# Nanobody changes at the surface of a fungal ribosomal protein

The target is the 60S ribosomal protein L22-A from Hanseniaspora.

Target sequence (possibly one domain of the protein): MAPISARKQKITKTFFIDVSSPVENEIIDSADYVKFLVENIKVEGLKGNLGKAVSVKEENNVVTVVSTVKLSGKYLKYLTKKYLKRASLKEWIRFSSASKVNSYKLSFYQSEQDDVEEEIEEIDVE

Starting nanobody, numbered sequentially along the chain: EVQLQESGGGLVQAGGSLRLSCAASGSGSSPSMMGWYRQAPGKQREVVAVITRKLVPGYVDSVKGRFTISRDNAKNTVYLQMNSLKPEDTAVYYCNVFLDPRTLANEWGKGTLVTVSS

Predicted complex (target, then binder):
């Protein structure tokens, strides 16, 4: 039996990505975006290796990423920009922080509402 | 499979107006998004304006208030009304259609030259 002091505690992080704006405008398909994330998130340096370590699901136009391994919002931003560049959407879809920790959204840079919106960046603690 | 027919480019004096149009044919359904990009000599191609099938427009800051994008879904045609033109608007303007979010397919027009003289 393994010593308790040698066992590593798992730290689960949950990330939320609101994709409602581009999905409702029919310019991103959430299932395809989820598939891209599943195929491109690296675990132990390997793509397509999520296993039990990372879960990616979509419900109500929110993509939820649950990870028990090291994963960052910056990495999710990088992958999302890669996805958008593939579709030539990078120029007018922005990946930004939402109001809650580990929460993000996709929005148009110059949408119909181009006034200052309620945007709270750098919220990282509850 | 999708053909893009652009029109409306030309030479105009600063302060003038032009209207670009682009018709998409060969598609069974309206593209998810249509728009205009431009490329000036020696610069990278940049977005100018886009409009979704739901008629939601987007503009870069440099053209807001001067350019208006619109779209006729029955004709699969996108229009760009360009007012108060400036010499820095001189570029080749390209029509772009984003056909389907599942395939991420894009089609580009051949471009139409807009020259704004000072």
């Amino acid at each position: 039996m393994a010593p308790i002091s040698a066992r590593k505690q798992k730290i689960t992080k949950t990330f939320f990505i609101d994709v409602s704006s581009p999905v409702e405008n029919e310019i991103i398909d959430s299932a395809d975006y989820v598939k891209f994330l599943v195929e491109n998130i690296k675990v132990e340096g390997l793509k397509g290796n999520l296993g039990k370590a990372v879960s990616v699901k979509e419900e109500n136009n929110v993509v939820t990423v649950v990870s028990t391994v090291k994963l960052s919002g910056k990495y999710l931003k990088y992958l999302t920009k890669k996805y958008l560049k593939r579709a030539s959407l990078k120029e007018w879809i922005r990946f930004s922080s939402a109001s809650k920790v580990n929460s993000y959204k996709l929005s148009f840079y110059q949408s119909e509402q181009d006034d200052v919106e309620e945007e709270i960046e750098e919220i990282d603690v509850e | 499979e999708v053909q893009l027919q652009e029109s409306g480019g030309g030479l105009v004096q600063a302060g003038g107006s032009l209207r670009l149009s682009c018709a998409a044919s060969g598609s069974g359904s309206s593209p998810s998004m249509m728009g205009w990009y431009r490329q000036a000599p020696g610069k990278q191609r940049e977005v100018v304006a886009v409009i979704t099938r739901k008629l939601v427009p987007g503009y870069v800051d440099s053209v807001k208030g001067r350019f208006t994008i619109s779209r006729d879904n029955a004709k699969n045609t996108v229009y760009l009304q360009m007012n108060s033109l400036k010499p820095e608007d001189t570029a080749v303007y390209y029509c772009n259609v984003f056909l389907d979010p599942r395939t991420l397919a894009n089609e580009w027009g051949k471009g139409t030259l807009v020259t704004v003289s000072s």

Structures and outcomes alike were computed, so "better" and "worse" here reflect modelled interfaces, not measured binding.

## CDR2 and CDR3 beside target residues E26 to D29

The first mutant combined K54Y in CDR2 with P101K in CDR3. In the starting design, K54 lay against the target's E26, while P101 packed across the target loop residues E26, I27, I28 and D29. The pair was predicted to destabilize the complex, and the starting design remained the current lead. Neither new side chain could be placed reliably. A lysine near the acidic E26 and D29 might have looked suitable on charge alone, but the model offers no dependable contact that would explain the result, and the two changes cannot be separated.

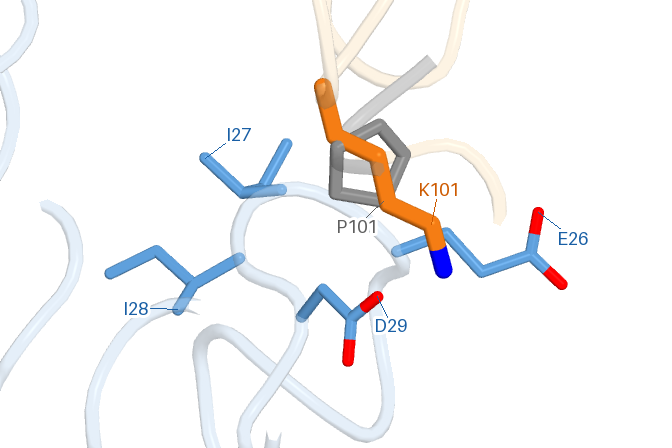
Close-up of P101K, with the old side chain in gray, the new one in orange and target residues E26, I27, I28 and D29 in blue. Here and below, any dashes link polar atoms that lie close in one sampled model; the text follows the consensus of the predictions, so the two can differ.

## CDR1, CDR2 and CDR3 around target residues N25, I27 and F108

The next mutant carried M33L in CDR1, T52L in CDR2 and F98M in CDR3. M33 had packed on the target's I27 and W92. T52 had hydrogen-bonded to the target's N25 and packed on N25 and F108, and F98 had rested on I27, A87 and L89. Together the changes were predicted to stabilize the complex, and this mutant became the current lead. L33 kept only I27, and M98 kept I27 and L89. L52 gave up the hydrogen bond but touched N25, I27 and F108. Greasy contact with I27 and F108 may have outweighed the lost polar bond, though the three changes were not tested apart.

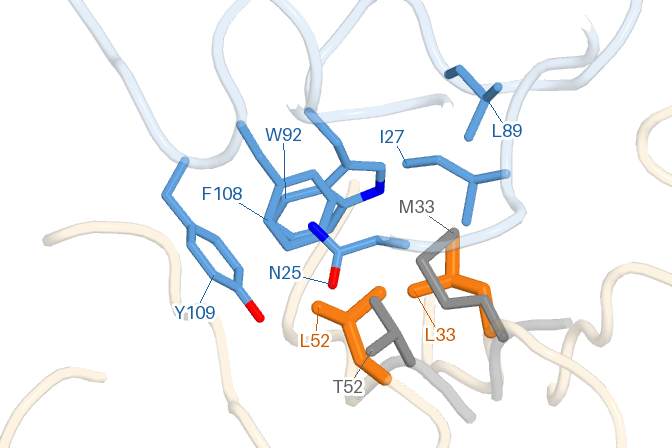
Close-up of T52L and M33L, with target residues N25, I27, L89, W92, F108 and Y109 in blue.

S32K in CDR1 and L52N in CDR2 came next. The side chain of S32 hydrogen-bonded to the backbone of the target's E26 and also packed on that residue, while L52 covered N25, I27 and F108. This mutant was predicted to destabilize the complex strongly, so the current lead was kept. Neither K32 nor N52 had a trustworthy position. Swapping a greasy leucine for a polar asparagine beside I27 and F108 probably did harm, but S32K may have contributed as much.

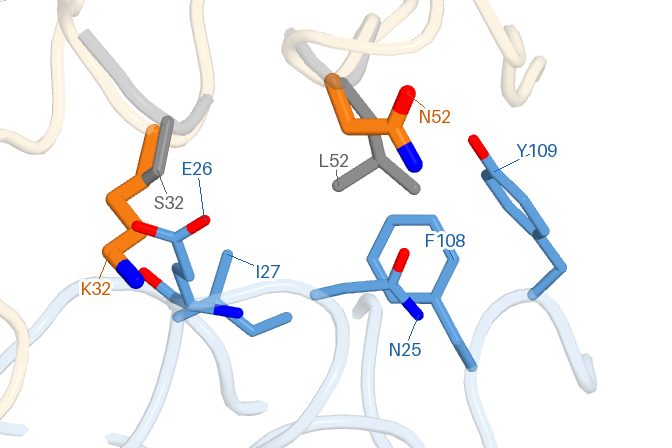
Close-up of L52N and S32K, laid onto the earlier design's pose, with target residues N25, E26, I27, F108 and Y109 in blue.

## CDR2 against target residues W92 and F108

V50R was then made alone. V50, in CDR2, packed on two aromatic target residues, W92 in a loop and F108 in a strand. The change was predicted to destabilize the complex, and the current lead did not change. R50 still touched W92 but no longer reached F108. A likely reason is that a long, charged side chain suited this aromatic surroundings less well than a small greasy one.

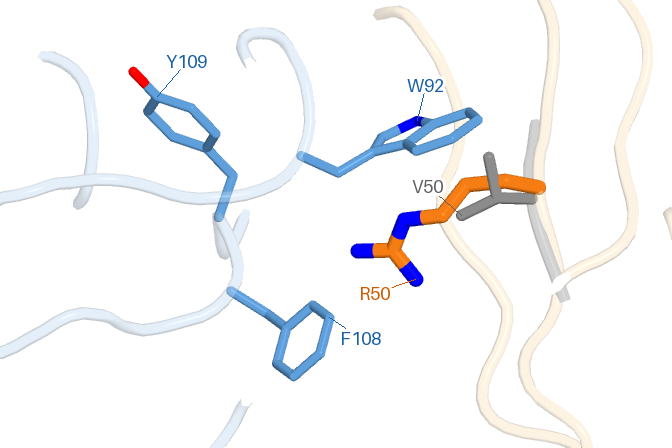
Close-up of V50R, with target residues W92, F108 and Y109 in blue.

## CDR3 on target residues Y83, R86 and A87

L104F was another single change, this time in CDR3. L104 packed on Y83, R86 and A87, all on a target helix. The mutant was predicted to stabilize the complex and became the current lead. F104 held on to Y83 and A87 but not R86, and elsewhere the binder's Y37 lost its hydrogen bond to the backbone of the target's S88. The gain therefore did not come from a longer list of contacts; an aromatic ring next to the aromatic Y83 is a plausible source.

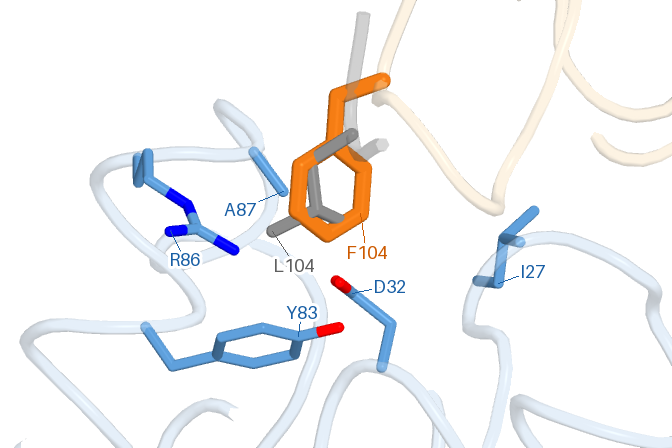
Close-up of L104F, with target residues I27, D32, Y83, R86 and A87 in blue.

The following mutant joined F104W to two CDR2 changes, P57K and G58S. F104 packed on Y83 and A87. P57 lightly touched the target's F108, Y109 and S111, and G58 lightly touched W92, F108 and Y109. The combination was predicted to destabilize the complex strongly, leaving the current lead in place. Yet W104 contacted Y83, R86 and A87 and hydrogen-bonded to the target's D32, and S58 packed on W92 and F108, while K57 brushed F108 and Q110. These contacts do not explain the loss, and the three changes cannot be told apart.

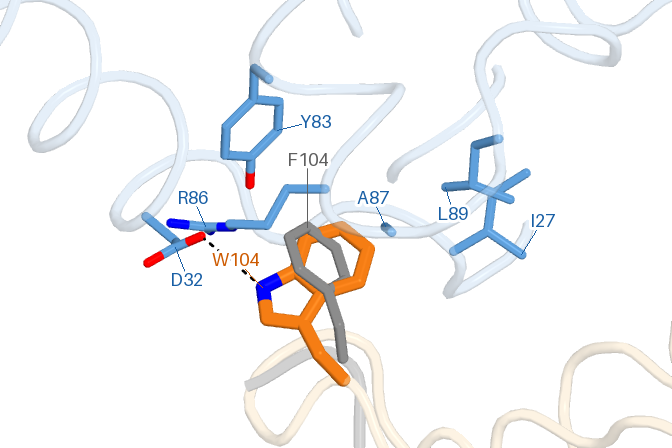
Close-up of F104W, with target residues I27, D32, Y83, R86, A87 and L89 in blue.

## CDR2 across target residues N25 and F108

Three CDR2 changes followed together: L52T, K54V and V56T. L52 packed on N25, I27 and F108, K54 lightly touched the target's E24 and N25, and V56 rested on F108. This mutant was predicted to destabilize the complex by a large margin, and the current lead stood. None of the three new side chains was placed with confidence. Less greasy surface at positions 52 and 56 is one possible cause, but the trio hides each change's share.

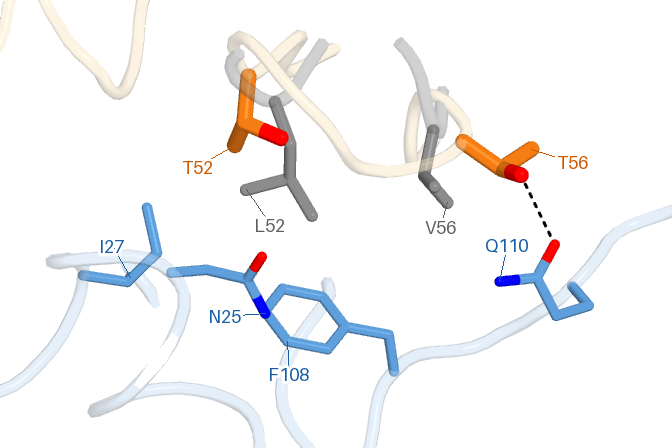
Close-up of V56T and L52T, with target residues N25, I27, F108 and Q110 in blue.

L52T returned with A105E, a change in CDR3. L52 had the same three target neighbors as before, and A105 had no lasting contact with the target. The pair was predicted to destabilize the complex, and the current lead was retained. T52 hydrogen-bonded to N25 and still packed on N25, I27 and F108, while E105 made no lasting contact. K54 gained a hydrogen bond to the backbone of E24, but S32 lost both its hydrogen bond and its packing at E26. The weakened S32 contact may have mattered, although which change caused it is unclear.

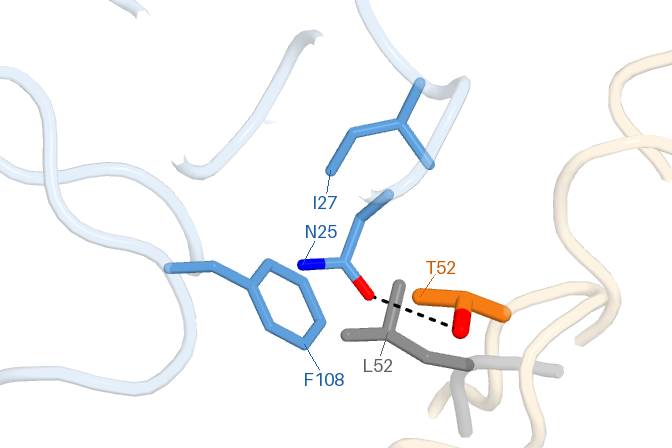
Close-up of L52T, with target residues N25, I27 and F108 in blue.

V50W, K54I and V56I were tried as a set in CDR2. V50 packed on W92 and F108, K54 lightly touched E24 and N25, and V56 packed on F108. The set was predicted to destabilize the complex strongly, and the current lead was unchanged. W50 kept W92 but lost F108, I54 only brushed N25, and I56 only brushed S111. The binder also shifted on the target, perhaps because the larger side chains at positions 50 and 56 did not fit the original placement.

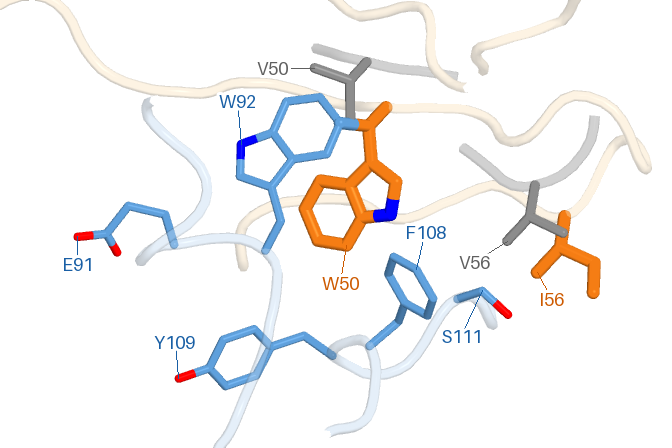
Close-up of V50W and V56I, with target residues E91, W92, F108, Y109 and S111 in blue.

L52T was next made alone, replacing the leucine that packed on N25, I27 and F108. The change by itself was predicted to destabilize the complex, so the current lead kept L52. T52 hydrogen-bonded to N25 and packed on N25 and F108, but lost I27; K54 gained packing on E24. The added polar bond apparently did not repay the loss of greasy surface.

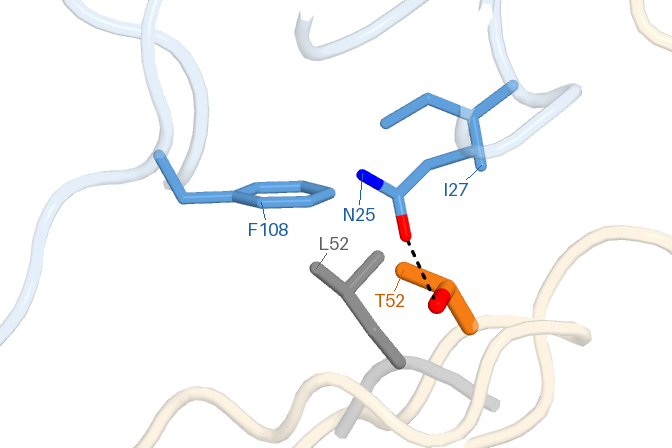
Close-up of L52T, with target residues N25, I27 and F108 in blue.

## CDR2 and CDR3 from target residue E26 to the Y83 helix

Another mutant combined R53Y in CDR2 with P101D and F104Y in CDR3. R53 formed a salt bridge with the target's E26, P101 packed on E26, I27 and I28, and F104 packed on Y83 and A87. The combination was predicted to destabilize the complex strongly and was not carried forward. No new side chain had a reliable position. Removing a positive charge beside E26 while adding a negative one at position 101 offers a reasonable explanation, but F104Y may also have played a part.

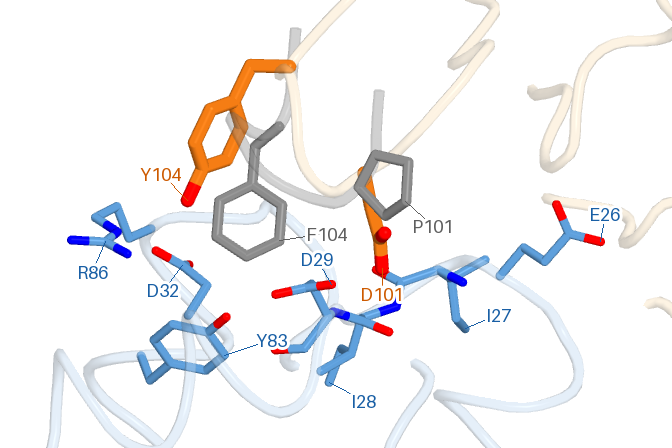
Close-up of F104Y and P101D, laid onto the earlier design's pose, with target residues E26, I27, I28, D29, D32, Y83 and R86 in blue.

## The CDR2 loop and the end of CDR3

L52T, L55G and V56T were then made together. L52 packed on N25, I27 and F108, V56 packed on F108, and L55 had no lasting target contact. The mutant was predicted to destabilize the complex strongly, and the current lead held. T52 and T56 each hydrogen-bonded to N25; T52 kept all three packing partners and T56 kept F108. G55 still touched nothing steadily, and S32 lost its contacts with E26. Two new polar bonds did not rescue the design, and the part played by L55G is unknown.

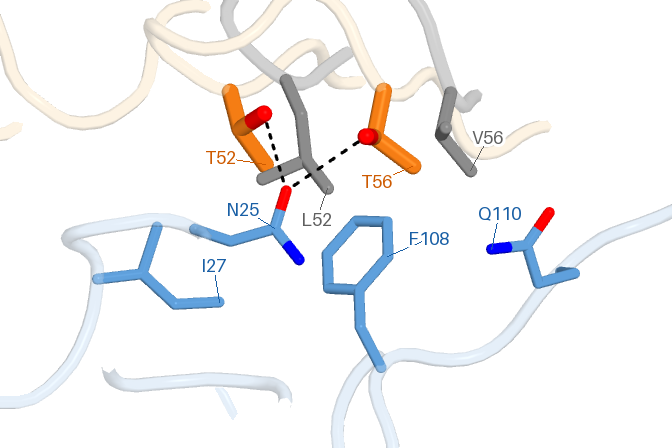
Close-up of L52T and V56T, with target residues N25, I27, F108 and Q110 in blue.

L55E in CDR2 was paired with N106Q in CDR3. Neither L55 nor N106 had a lasting contact with the target in the current lead. The pair was predicted to stabilize the complex, and the mutant became the current lead. E55 remained without steady contact, Q106 lightly touched A87 and S88, and the binder's V47 lost its packing on E91. The contacts do little to explain the gain, which cannot be assigned to either change.

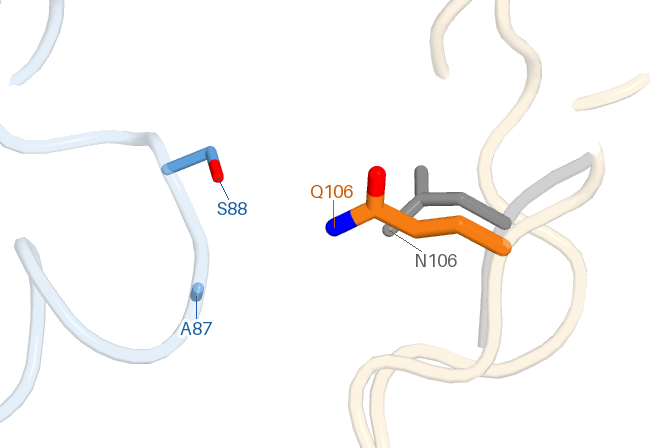
Close-up of N106Q, with target residues A87 and S88 in blue.

V56T was now tested by itself. V56 packed on the target's F108 and Q110. The change was predicted to leave the stability of the complex about the same, and the current lead retained V56. T56 kept F108 but not Q110, while F104 gained packing on R86. Threonine is close to valine in size, which may be why the swap was tolerated.

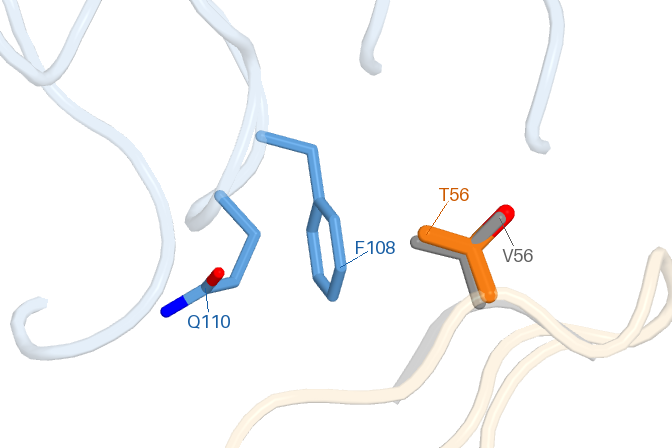
Close-up of V56T, with target residues F108 and Q110 in blue.

Y59N, also in CDR2, replaced a tyrosine that only lightly touched the target's W92. The single change was predicted to destabilize the complex strongly, and the current lead kept Y59. N59 had no lasting target contact, although F104 gained packing on R86. Losing an aromatic side chain near W92 could have hurt, but so light a contact does not fully account for so large an effect.

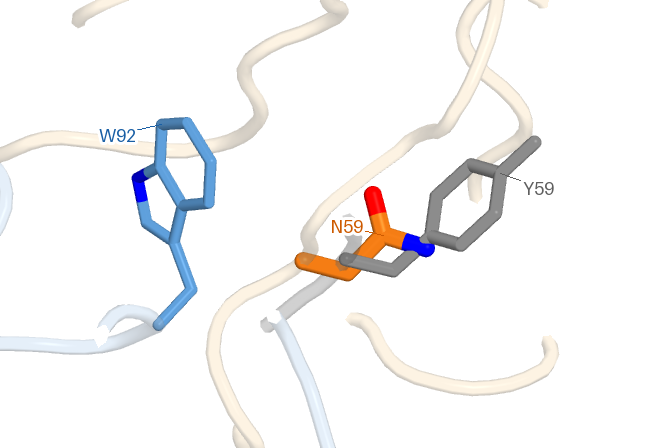
Close-up of Y59N, with target residue W92 in blue.

## CDR1 at target residue E26

S32R changed the CDR1 serine whose side chain hydrogen-bonded to the backbone of E26 and packed on the same residue. Alone, it was predicted to destabilize the complex strongly, and the current lead stayed with S32. R32 packed on E26 and formed a salt bridge with it, but the backbone hydrogen bond was gone and L33 lost I27. Because R53 already paired with E26, a second positive charge may have added little, while the much larger side chain disturbed its surroundings.

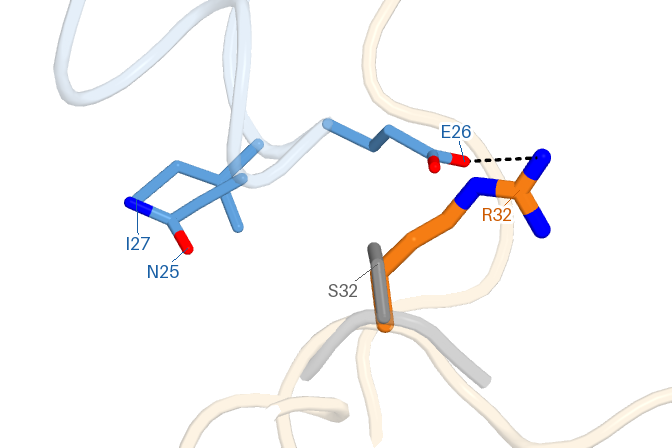
Close-up of S32R, with target residues N25, E26 and I27 in blue.

## CDR2 between target residues I27 and W92

L52Q and P57V were introduced together. L52 packed on N25, I27 and F108, and P57 lightly touched F108 and Y109. The pair was predicted to destabilize the complex strongly, so the current lead was kept. Neither replacement was placed reliably. The polar glutamine probably suited the greasy I27 and F108 poorly, though the effect of P57V was not isolated.

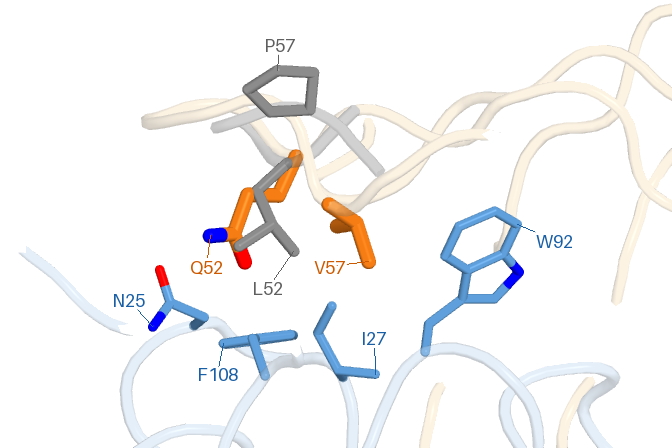
Close-up of L52Q and P57V, with target residues N25, I27, W92 and F108 in blue.

L52V, V56T and G58A formed another CDR2 set. L52 had its usual three partners, V56 packed on F108 and Q110, and G58 lightly touched W92 and F108. The set was predicted to destabilize the complex, and the current lead was not replaced. V52 kept N25 and F108 but lost I27, T56 kept only F108, and A58 packed on W92. The shorter side chain at position 52 is a likely contributor, since V56T alone had made little difference, but G58A remains a possible one.

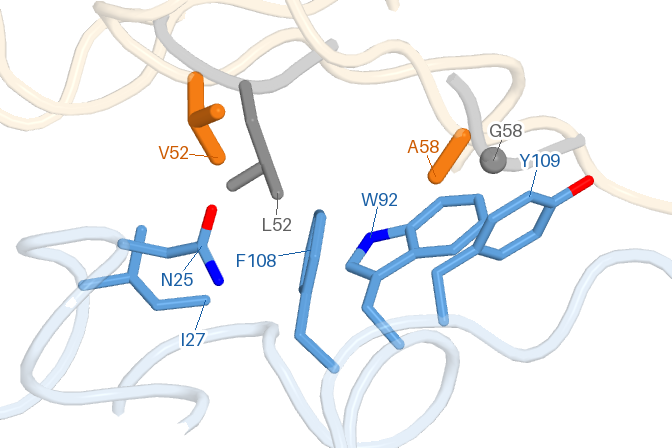
Close-up of L52V and G58A, with target residues N25, I27, W92, F108 and Y109 in blue.

## The best design and what this target favors

The overall best was the mutant that added L55E and N106Q. It differed from the starting design by M33L, T52L, L55E, F98M, L104F and N106Q, and was predicted to be far more stable in complex, with moderate confidence in its modelled interface.

Best design: EVQLQESGGGLVQAGGSLRLSCAASGSGSSPSLMGWYRQAPGKQREVVAVILRKEVPGYVDSVKGRFTISRDNAKNTVYLQMNSLKPEDTAVYYCNVMLDPRTFAQEWGKGTLVTVSS

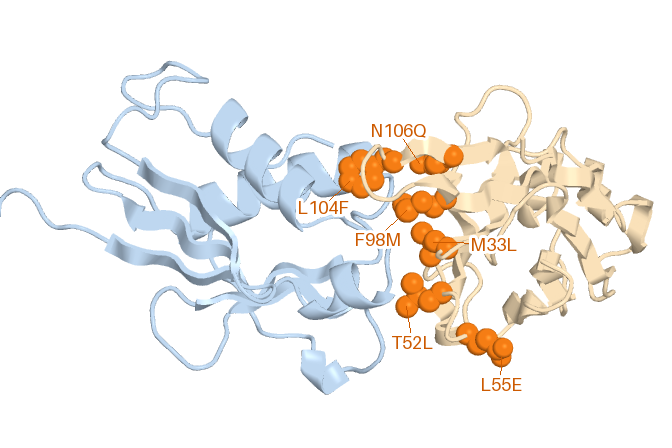
The whole final complex, with the target in pale blue, the binder in pale orange and the side chains that differ from the start as orange spheres.

The predictions favor a greasy CDR2 center against the target's N25, I27 and F108. Leucine at position 52 is the clearest case: threonine was worse alone, even with a hydrogen bond to N25, and valine, asparagine and glutamine appeared only in weaker combinations. At position 50, valine suits W92 and F108 better than arginine; tryptophan also fared badly, but only alongside other changes. Position 56 accepts valine or threonine about equally.

Beside the target's E26, the predictions favor a small serine at position 32 and caution against arginine there, despite its opposite charge. Lysine at 32 was tested only with L52N. R53 and P101 hold useful-looking contacts around E26, but their replacements were always grouped, so their separate worth is unproven. Y59 appears important for reasons its light touch on W92 does not reveal.

In CDR3, phenylalanine at position 104 is favored over leucine against Y83 and A87. Tryptophan and tyrosine there remain unresolved, as both came with other changes. L33 and M98 arrived with L52, and E55 with Q106, so those choices are supported only as groups. The broad lesson is to match greasy surface with greasy side chains, keep serine at the E26 contact, and not assume that an extra hydrogen bond or salt bridge will improve the predicted complex.